The target is a thioredoxin family protein from Betaproteobacteria, and the sequence shown may be only one of its domains.

Target sequence: MNHAPQGDLAPVTVVCLCAEWCGVCRDYVQAFRQVQERIPHARMIWIDVEDEADLLHPLEVENFPTVLIAVDGRPRFFGPLRPQLETLERLIRAQMTAADPSPLSDRSVSELADRILAAKART

Starting binder, a 63-residue minibinder: GDDDEDEARRRRYLEILKALVEEYRKNGDSDAIFLKAAKYYQELMRRFGDEEAYYEFTKMFLP

In silico complex, binder last:
């Protein structure tokens, strides 16, 4: 039994863009962990935007937390979301079961997703 | 002008979101309705910063 997938077959990647100075973000770490426990196949990535500012440039992110959800490396959702446990879990599960999964067409978001996935694969 | 067209689009997207939320609450737990609502929600937030969209979207989690 192969436990702990290596991440190369993770169908859903969930990125939370946050800053340490944001109290909402700090309060949501437990919710993020709980979602990971409930959906073990989802790859949950936490990005501190001050530490990773080069990844975000030139895309402007105006609100934190902001959530990116990608399926098979293609973004399906990108926008501000207070990561409430129920909202985030519901959204992720719906993306996993979508009958007609159309990715976002915004190229800047796709490029951001590519940069994040590449950077986190190399660490 | 372009500002007038953007405001009209924002209002239309918000009306669509409201209708999707109402339909979701009446029929419950449809993934298709939920995902469509989520797409309108993120467009409203990203393009317009529409705070009413946040309020509407959270209604999908009320009993």
């Amino acid at each position: 039994m192969n436990h702990a997938p290596q991440g190369d077959l993770a169908p859903v990647t969930v990125v939370c863009l946050c800053a340490e100075w944001c109290g909402v973000c700090r309060d949501y770490v437990q919710a993020f962990r709980q979602v990971q426990e409930r959906i073990p196949h989802a790859r949950m990535i936490w990005i501190d935007v001050e530490d990773e500012a080069d990844l975000l440039h030139p895309l402007e992110v105006e609100n934190f937390p902001t959530v990116l959800i990608a399926v098979d490396g293609r973004p399906r959702f990108f926008g501000p979301l207070r990561p409430q446990l129920e909202t985030l879990e519901r959204l992720i599960r719906a993306q996993m079961t979508a009958a007609d999964p159309s990715p976002l067409s915004d190229r800047s978001v796709s490029e951001l997703a590519d940069r994040i996935l590449a950077a986190k694969a190399r660490t | 002008g372009d500002d007038d067209e953007d405001e009209a689009r924002r209002r239309r997207y918000l009306e669509i979101l409201k209708a999707l939320v109402e339909e979701y609450r009446k029929n419950g737990d449809s993934d298709a309705i939920f995902l469509k609502a989520a797409k309108y929600y993120q467009e409203l937030m990203r393009r317009f910063g529409d705070e009413e969209a946040y309020y509407e979207f959270t209604k999908m989690f009320l009993p």

Structures and outcomes alike were computed, not measured: each change in binding reflects how a structure prediction model rated that variant's interface.

## Candidate 1: K26->E, A38->I, F61->I

The starting design was the current lead. In it, K26 on the binder's first helix had no lasting contact with the target. A38 on helix 2 sat against the target's F77, and F61 on helix 3 covered T87 and R90. With all three mutations in place, the target was predicted to be engaged worse than by the current lead, which stayed unchanged. The model did not settle on a complex clear enough to read new contacts from. Replacing aromatic F61 with smaller I may have cost cover over T87 and R90, but the three mutations cannot be separated.

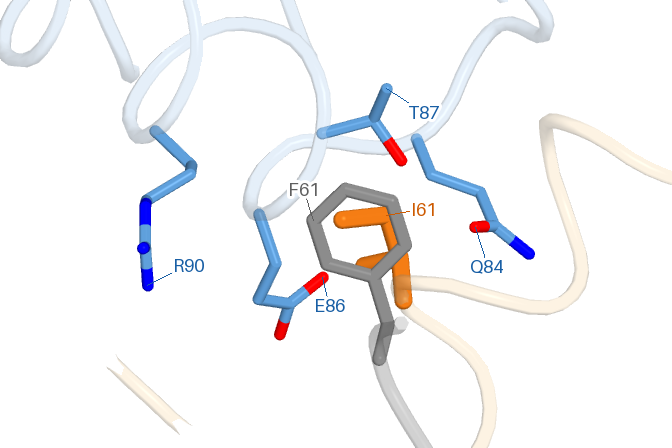
Close-up of F61->I, with the old side chain in gray, the new one in orange and the target's Q84, E86, T87 and R90 in blue. In every panel, a dashed line is a polar contact in that particular model; the description keeps to bonds found in a majority of the models.

## Candidate 2: F57->L

F57, on helix 3, made only slight contact with the target's L81. The mutation appeared inconsequential for predicted binding, and the lead was kept without it. L57 touched L81 and T87, both lightly, while L35 on helix 2 lost its contact with the target's A98. One greasy side chain had replaced another at a spot with little contact to lose, which probably explains the small effect.

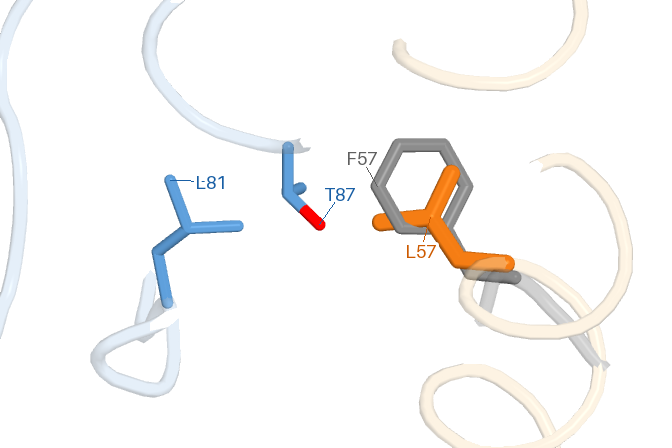
Close-up of F57->L beside the target's L81 and T87.

## Candidate 3: R25->K

R25, on helix 1, had no lasting contact with the target. The short version for this mutation: likely better binding, by prediction, so K25 was carried into the current lead. K25 made no lasting contact either, and the positive charge was preserved. The contacts do not explain the gain.

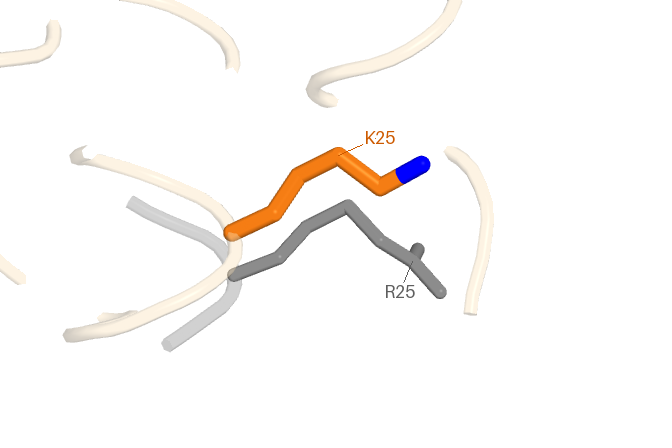
Close-up of R25->K, where no target residue is close enough to be drawn.

## Candidate 4: T58->E

T58, on helix 3, rested against the target's R82. With E58 in place, the target was predicted to be engaged about as well as by the current lead, and T58 was retained. E58 stayed against R82 and added a salt bridge to it, as their opposite charges would allow. That extra contact brought no clear predicted gain, and the contacts do not show why.

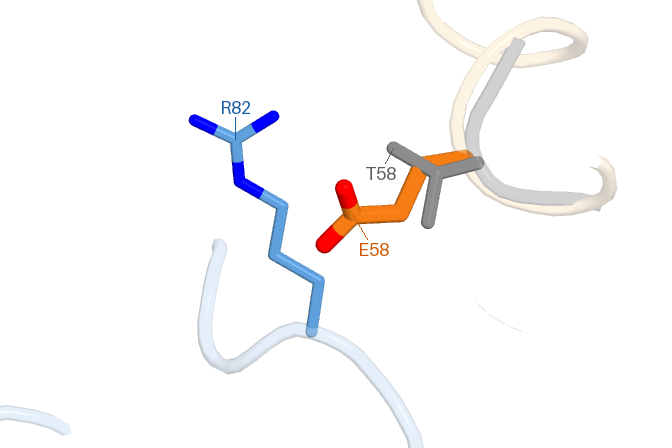
Close-up of T58->E beside the target's R82.

## Candidate 5: Q42->S

Q42, in the middle of helix 2, hydrogen-bonded to the target's backbone at R76 and F78 and lay against F77 and L104. Its replacement by S appeared beneficial to predicted binding, and S42 joined the current lead. S42 kept the bond to F78's backbone and the contact with L104, but gave up the bond to R76 and the packing on F77. Nearby, K39 gained a hydrogen bond to the target's S102, and R46 reached L59. A small polar side chain probably suits this spot because it can still bond to the backbone while taking up less room.

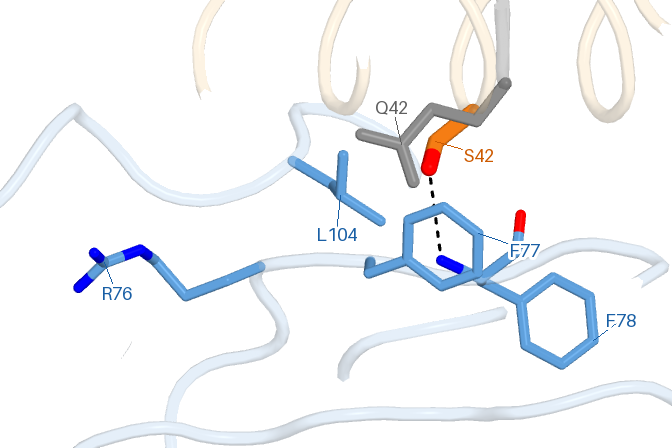
Close-up of Q42->S beside the target's R76, F77, F78 and L104.

## Candidate 6: Y55->E

Y55, on helix 3, had no lasting contact with the target. The short version for Y55->E: likely much worse binding, as modelled, and the lead kept Y55. No dependable complex emerged from which to read E55's contacts. Since Y55 did not touch the target, its value may lie in supporting the binder itself, where a charged side chain would be a poor stand-in for an aromatic one.

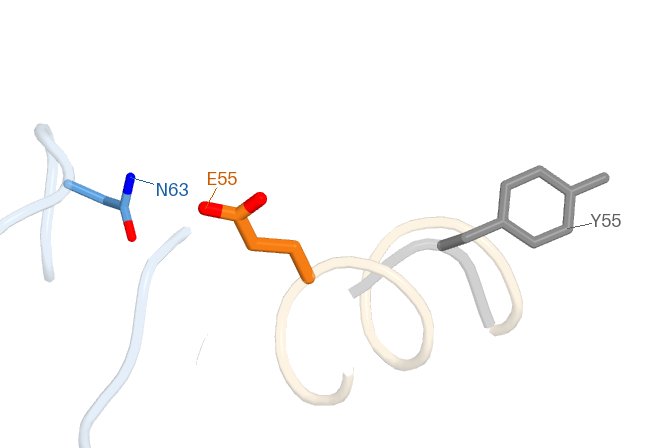
Close-up of Y55->E near the target's N63, with the variant laid onto the earlier design's pose.

## Candidate 7: L62->Y

L62, in the loop at the binder's C-terminal end, brushed the target's R82. With Y62 in place, the target was predicted to be engaged far worse than by the current lead, so L62 remained. The modelled complex was too uncertain to assign contacts to Y62. The larger aromatic ring may simply have been too bulky for this position.

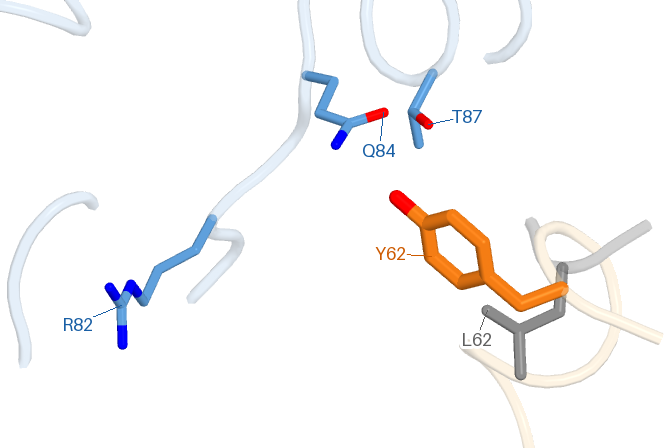
Close-up of L62->Y beside the target's R82, Q84 and T87.

## Candidate 8: Y41->P, F57->W, T58->Q

Y41, on helix 2, lay against the target's F77 and hydrogen-bonded to P80's backbone. On helix 3, F57 packed on F77 and T58 on R82. Together the mutations appeared strongly detrimental to predicted binding, and none was kept. P41 lost both of Y41's contacts. W57 still covered F77, while Q58 hydrogen-bonded to the backbone of P80 and R82 and reached L81. Elsewhere, Y24 lost its hydrogen bond to the target's R90. Proline disfavors the middle of a helix and has no hydroxyl, so P41 is a plausible culprit, though the trio was not separated.

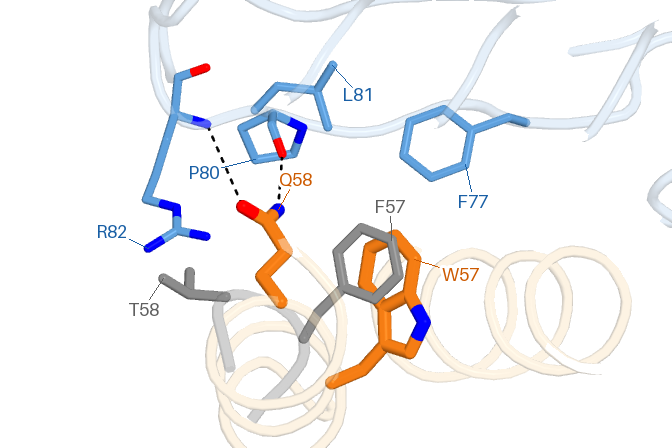
Close-up of F57->W and T58->Q beside the target's F77, P80, L81 and R82.

## Candidate 9: F34->W

F34, near the start of helix 2, packed on the target's R90, L91 and A94. The short version for F34->W: likely much worse binding, by prediction, and F34 stayed in the lead. W34 held on to R90 and L91 but lost A94. Around it, D31 lost its hydrogen bond to T97, and F61 shifted from R90 to R82, while D29 gained a salt bridge with R90. The bulkier tryptophan was probably too large here, disturbing its neighbors.

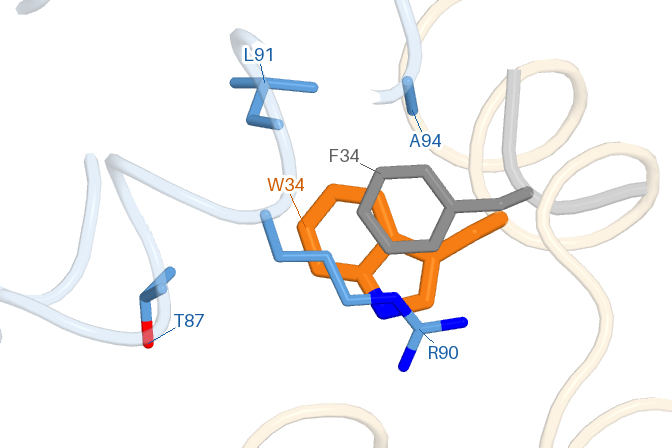
Close-up of F34->W beside the target's T87, R90, L91 and A94.

## Candidate 10: S42->G, Y54->D, F57->L

S42 bonded to the target's backbone at F78 and packed on L104. On helix 3, Y54 covered P80 and F57 covered F77. With the three mutations in place, the target was predicted to be engaged worse than by the current lead, which was left as it was. G42 only grazed F77, F78 and G79, and L57 made light contact with L81 and T87. D54 formed a salt bridge with R82 but no longer covered P80. Glycine has no side chain to replace serine's hydrogen bond, which may have contributed, but the shares of the three mutations are unknown.

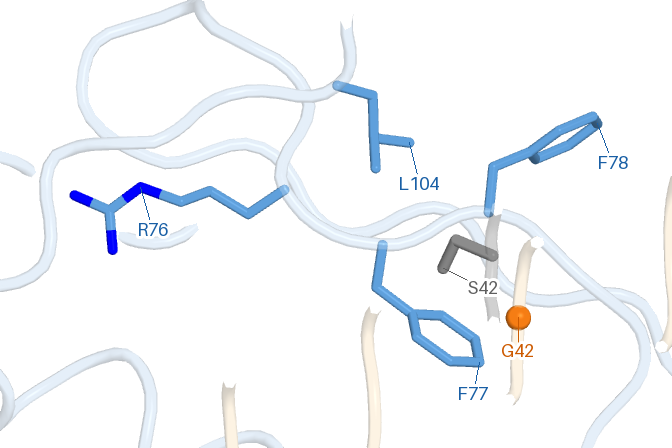
Close-up of S42->G beside the target's R76, F77, F78 and L104.

## Candidate 11: D29->G, F34->L, M45->R

D29, in the loop before helix 2, only brushed the target's R90. F34 packed on R90, L91 and A94, and M45, further along helix 2, on P80. The combination appeared beneficial to predicted binding, and all three mutations entered the current lead. G29 still brushed R90. L34 kept R90 and L91 but not A94. R45 stayed against P80 and added a hydrogen bond to the target's N63, while Y41 and Y54 gained contacts with P80 and L81 respectively. The long, polar R45 may have helped through N63, but the gain belongs to the set.

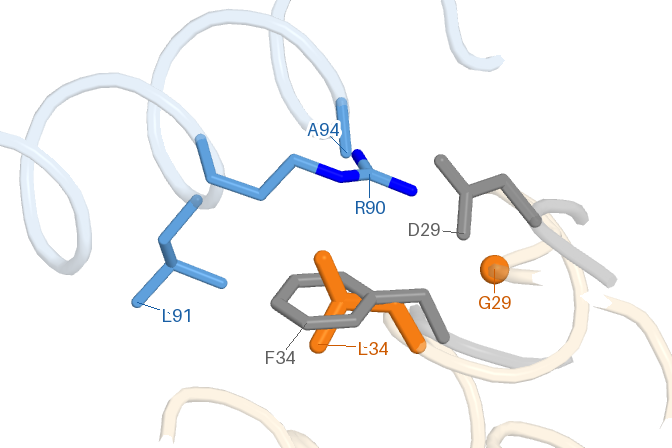
Close-up of D29->G and F34->L beside the target's R90, L91 and A94.

## Candidate 12: L34->V, Y41->L, Y54->V

L34 now covered the target's R90 and L91. Y41 packed on F77 and P80 and bonded to P80's backbone, and Y54 packed on P80 and L81. The short version for this trio: likely much worse binding, as computed, and the lead did not change. The prediction gave no trustworthy placement for the new side chains. All three were smaller, and both tyrosines lost their rings and hydroxyls, so lost cover is a reasonable but unseparated explanation.

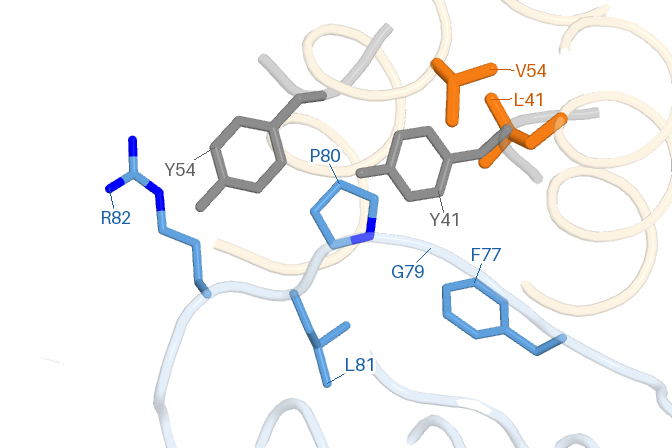
Close-up of Y41->L and Y54->V beside the target's F77, G79, P80, L81 and R82.

## Candidate 13: Y41->F, Y54->H, L62->M

Y41 and Y54 held the contacts just described, and L62 brushed the target's R82. With these mutations in place, the target was predicted to be engaged far worse than by the current lead, and all three were dropped. F41 still packed on F77 and P80 and added G79, but the bond to P80's backbone was gone. H54 kept P80 and lost L81, M62 had no lasting contact, and D31 lost its bond to T97. Phenylalanine lacks the hydroxyl that tyrosine used, a likely part of the loss.

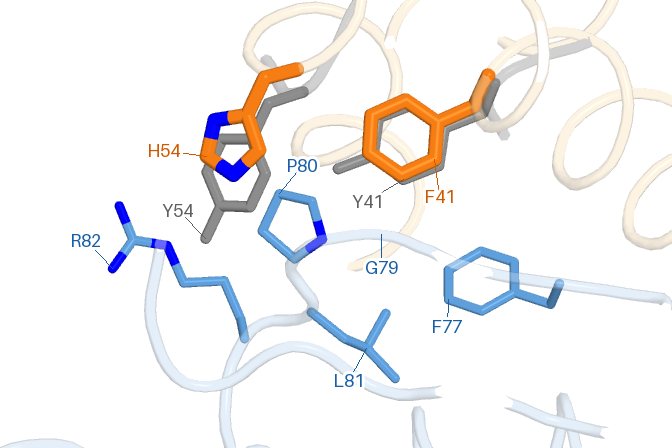
Close-up of Y41->F and Y54->H beside the target's F77, G79, P80, L81 and R82.

## Candidate 14: Y24->F, F57->E, L62->V

Y24, on helix 1, hydrogen-bonded to the target's R90. F57 covered F77, and L62 brushed R82. The trio appeared strongly detrimental to predicted binding, leaving the lead in place. F24 packed on R90 without the hydrogen bond, E57 lost lasting contact, and V62 packed on P80. F61 picked up F77 and L81, but Y54 lost both P80 and L81. Putting a charge where F57 had met another aromatic ring probably hurt, though the other two mutations may share the blame.

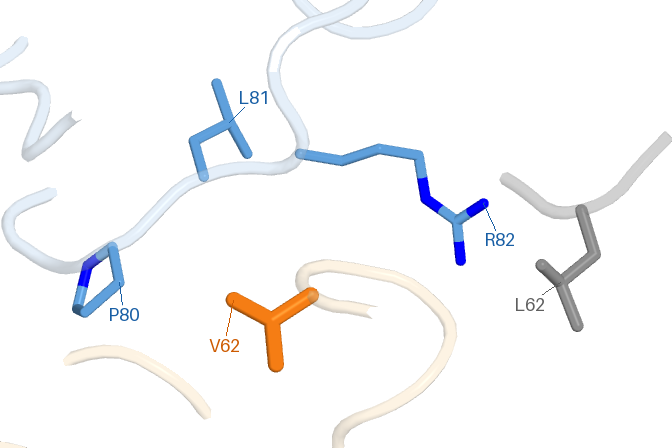
Close-up of L62->V beside the target's P80, L81 and R82, with the old binder laid onto the new pose.

## Candidate 15: L34->A, Y54->F, T58->V

L34 covered the target's R90 and L91, Y54 covered P80 and L81, and T58 lay against R82. The short version for the set: likely much worse binding, by prediction, and the lead kept its original residues. The modelled interface was too unsettled to show what replaced those contacts. Alanine offers much less greasy surface than leucine, which may have weakened the cover over R90 and L91, but no single mutation can be blamed.

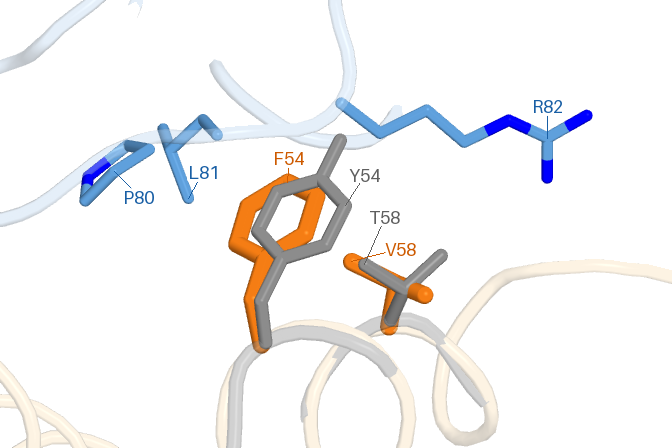
Close-up of Y54->F and T58->V beside the target's P80, L81 and R82, with the variant laid onto the earlier design's pose.

## Candidate 16: K39->Y, D50->V, E56->I

K39, on helix 2, hydrogen-bonded to the target's S102. D50, in the loop after that helix, and E56, on helix 3, had no lasting target contact. With all three mutations in place, the target was predicted to be engaged better than by the current lead, and the set was carried forward. Y39 gave up the S102 bond and packed on L104, while V50 and I56 still made no lasting contact. L34 regained A94, though D31 lost its bond to T97. An aromatic ring against greasy L104 is a plausible source of the gain, not an isolated one.

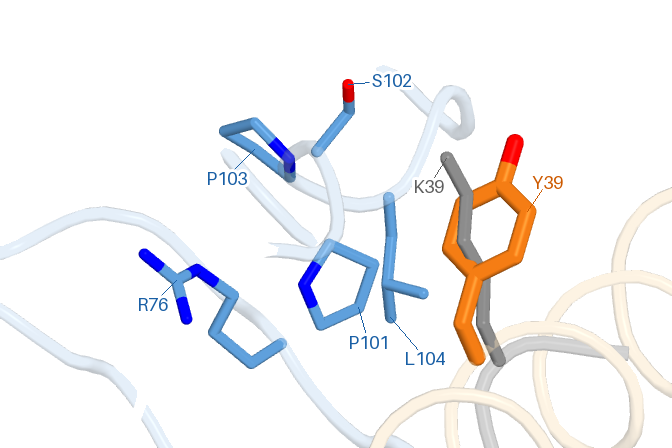
Close-up of K39->Y beside the target's R76, P101, S102, P103 and L104.

## Candidate 17: Y39->I

Y39 packed on the target's L104. Changing it to I appeared strongly detrimental to predicted binding, so Y39 stayed in the lead. I39 lay against R76 instead of L104, and R46 regained contact with L59. Isoleucine is greasy but has no ring and is smaller, which probably left L104 poorly covered.

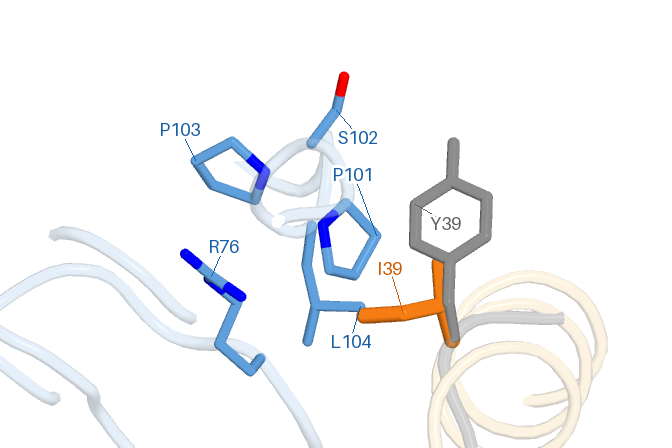
Close-up of Y39->I beside the target's R76, P101, S102, P103 and L104.

## Candidate 18: G29->F, D31->M, R46->E

G29 had no lasting target contact, and D31 packed on the target's A94. R46, on helix 2, packed on F78, D106 and V109, formed a salt bridge with D106 and hydrogen-bonded to S108. The short version for this trio: likely much worse binding, as modelled, and the lead stood. No clear arrangement of the new side chains emerged. E46 would place a negative charge near negatively charged D106, a likely problem, although the other mutations could also have contributed.

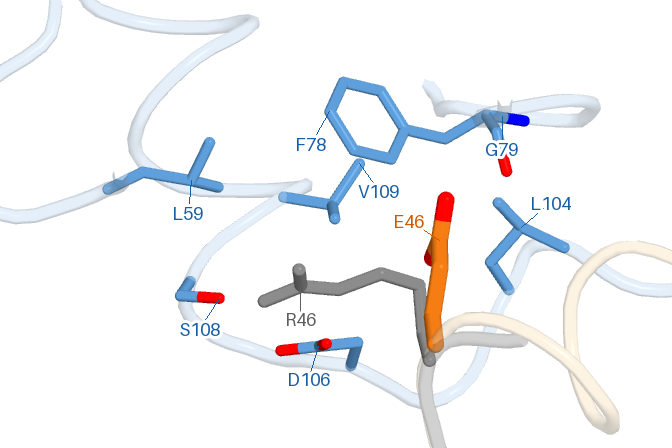
Close-up of R46->E beside the target's L59, F78, G79, L104, D106, S108 and V109, with the variant laid onto the earlier design's pose.

## What this target wants from a binder

The best design overall was the lead carried out of candidate 16. It was predicted to bind far better than the starting design, from which it differed by R25->K, D29->G, F34->L, K39->Y, Q42->S, M45->R, D50->V and E56->I.

Final binder: GDDDEDEARRRRYLEILKALVEEYKKNGGSDAILLKAAYYYSELRRRFGVEEAYYIFTKMFLP

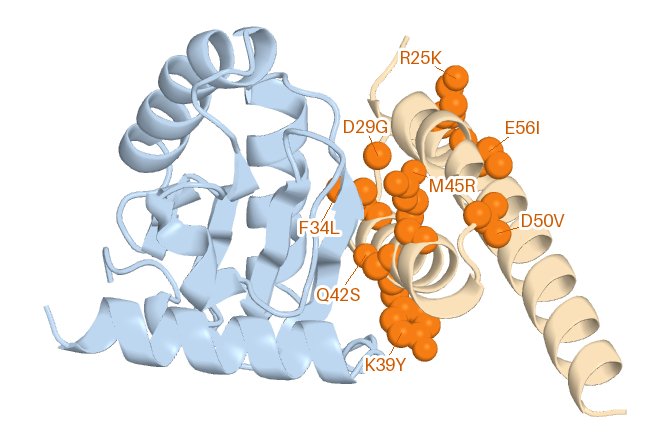
The whole final complex, with the target in pale blue, the binder in pale orange and the side chains that differ from the start as orange spheres.

The predictions favored a helix 2 that carried most of the interface. Position 34 wanted a mid-sized greasy side chain over the target's R90 and L91: F and L both served, W alone was far worse, and V and A appeared only in losing sets. Position 39 favored an aromatic ring on L104, since I alone lost heavily. Position 42 favored small, polar S, bonded to F78's backbone.

Y41 was best left alone: P, L and F all fell in far worse sets, and the hydroxyl's bond to P80's backbone was a consistent feature of the leads. R45 offered contact with N63 and P80, and R46 paired with D106, where a negative charge looks unwise. Both of those lessons rest on grouped mutations.

On helix 3, Y54 covered P80 and L81, and every replacement sat in a losing set. F57 tolerated L when tested alone in an early lead, while W and E came only in far worse sets. T58 could become E without clear gain or loss. F61 covered T87 and R90, and its one replacement, I, was also in a losing set.

The predictions also advise against judging a position by target contact alone. Y55 made none, yet E there was far worse, and L62 barely made any, yet Y was far worse. New salt bridges to R82 or R90 did not reliably help, so keeping the greasy and aromatic cover looks like the safer priority.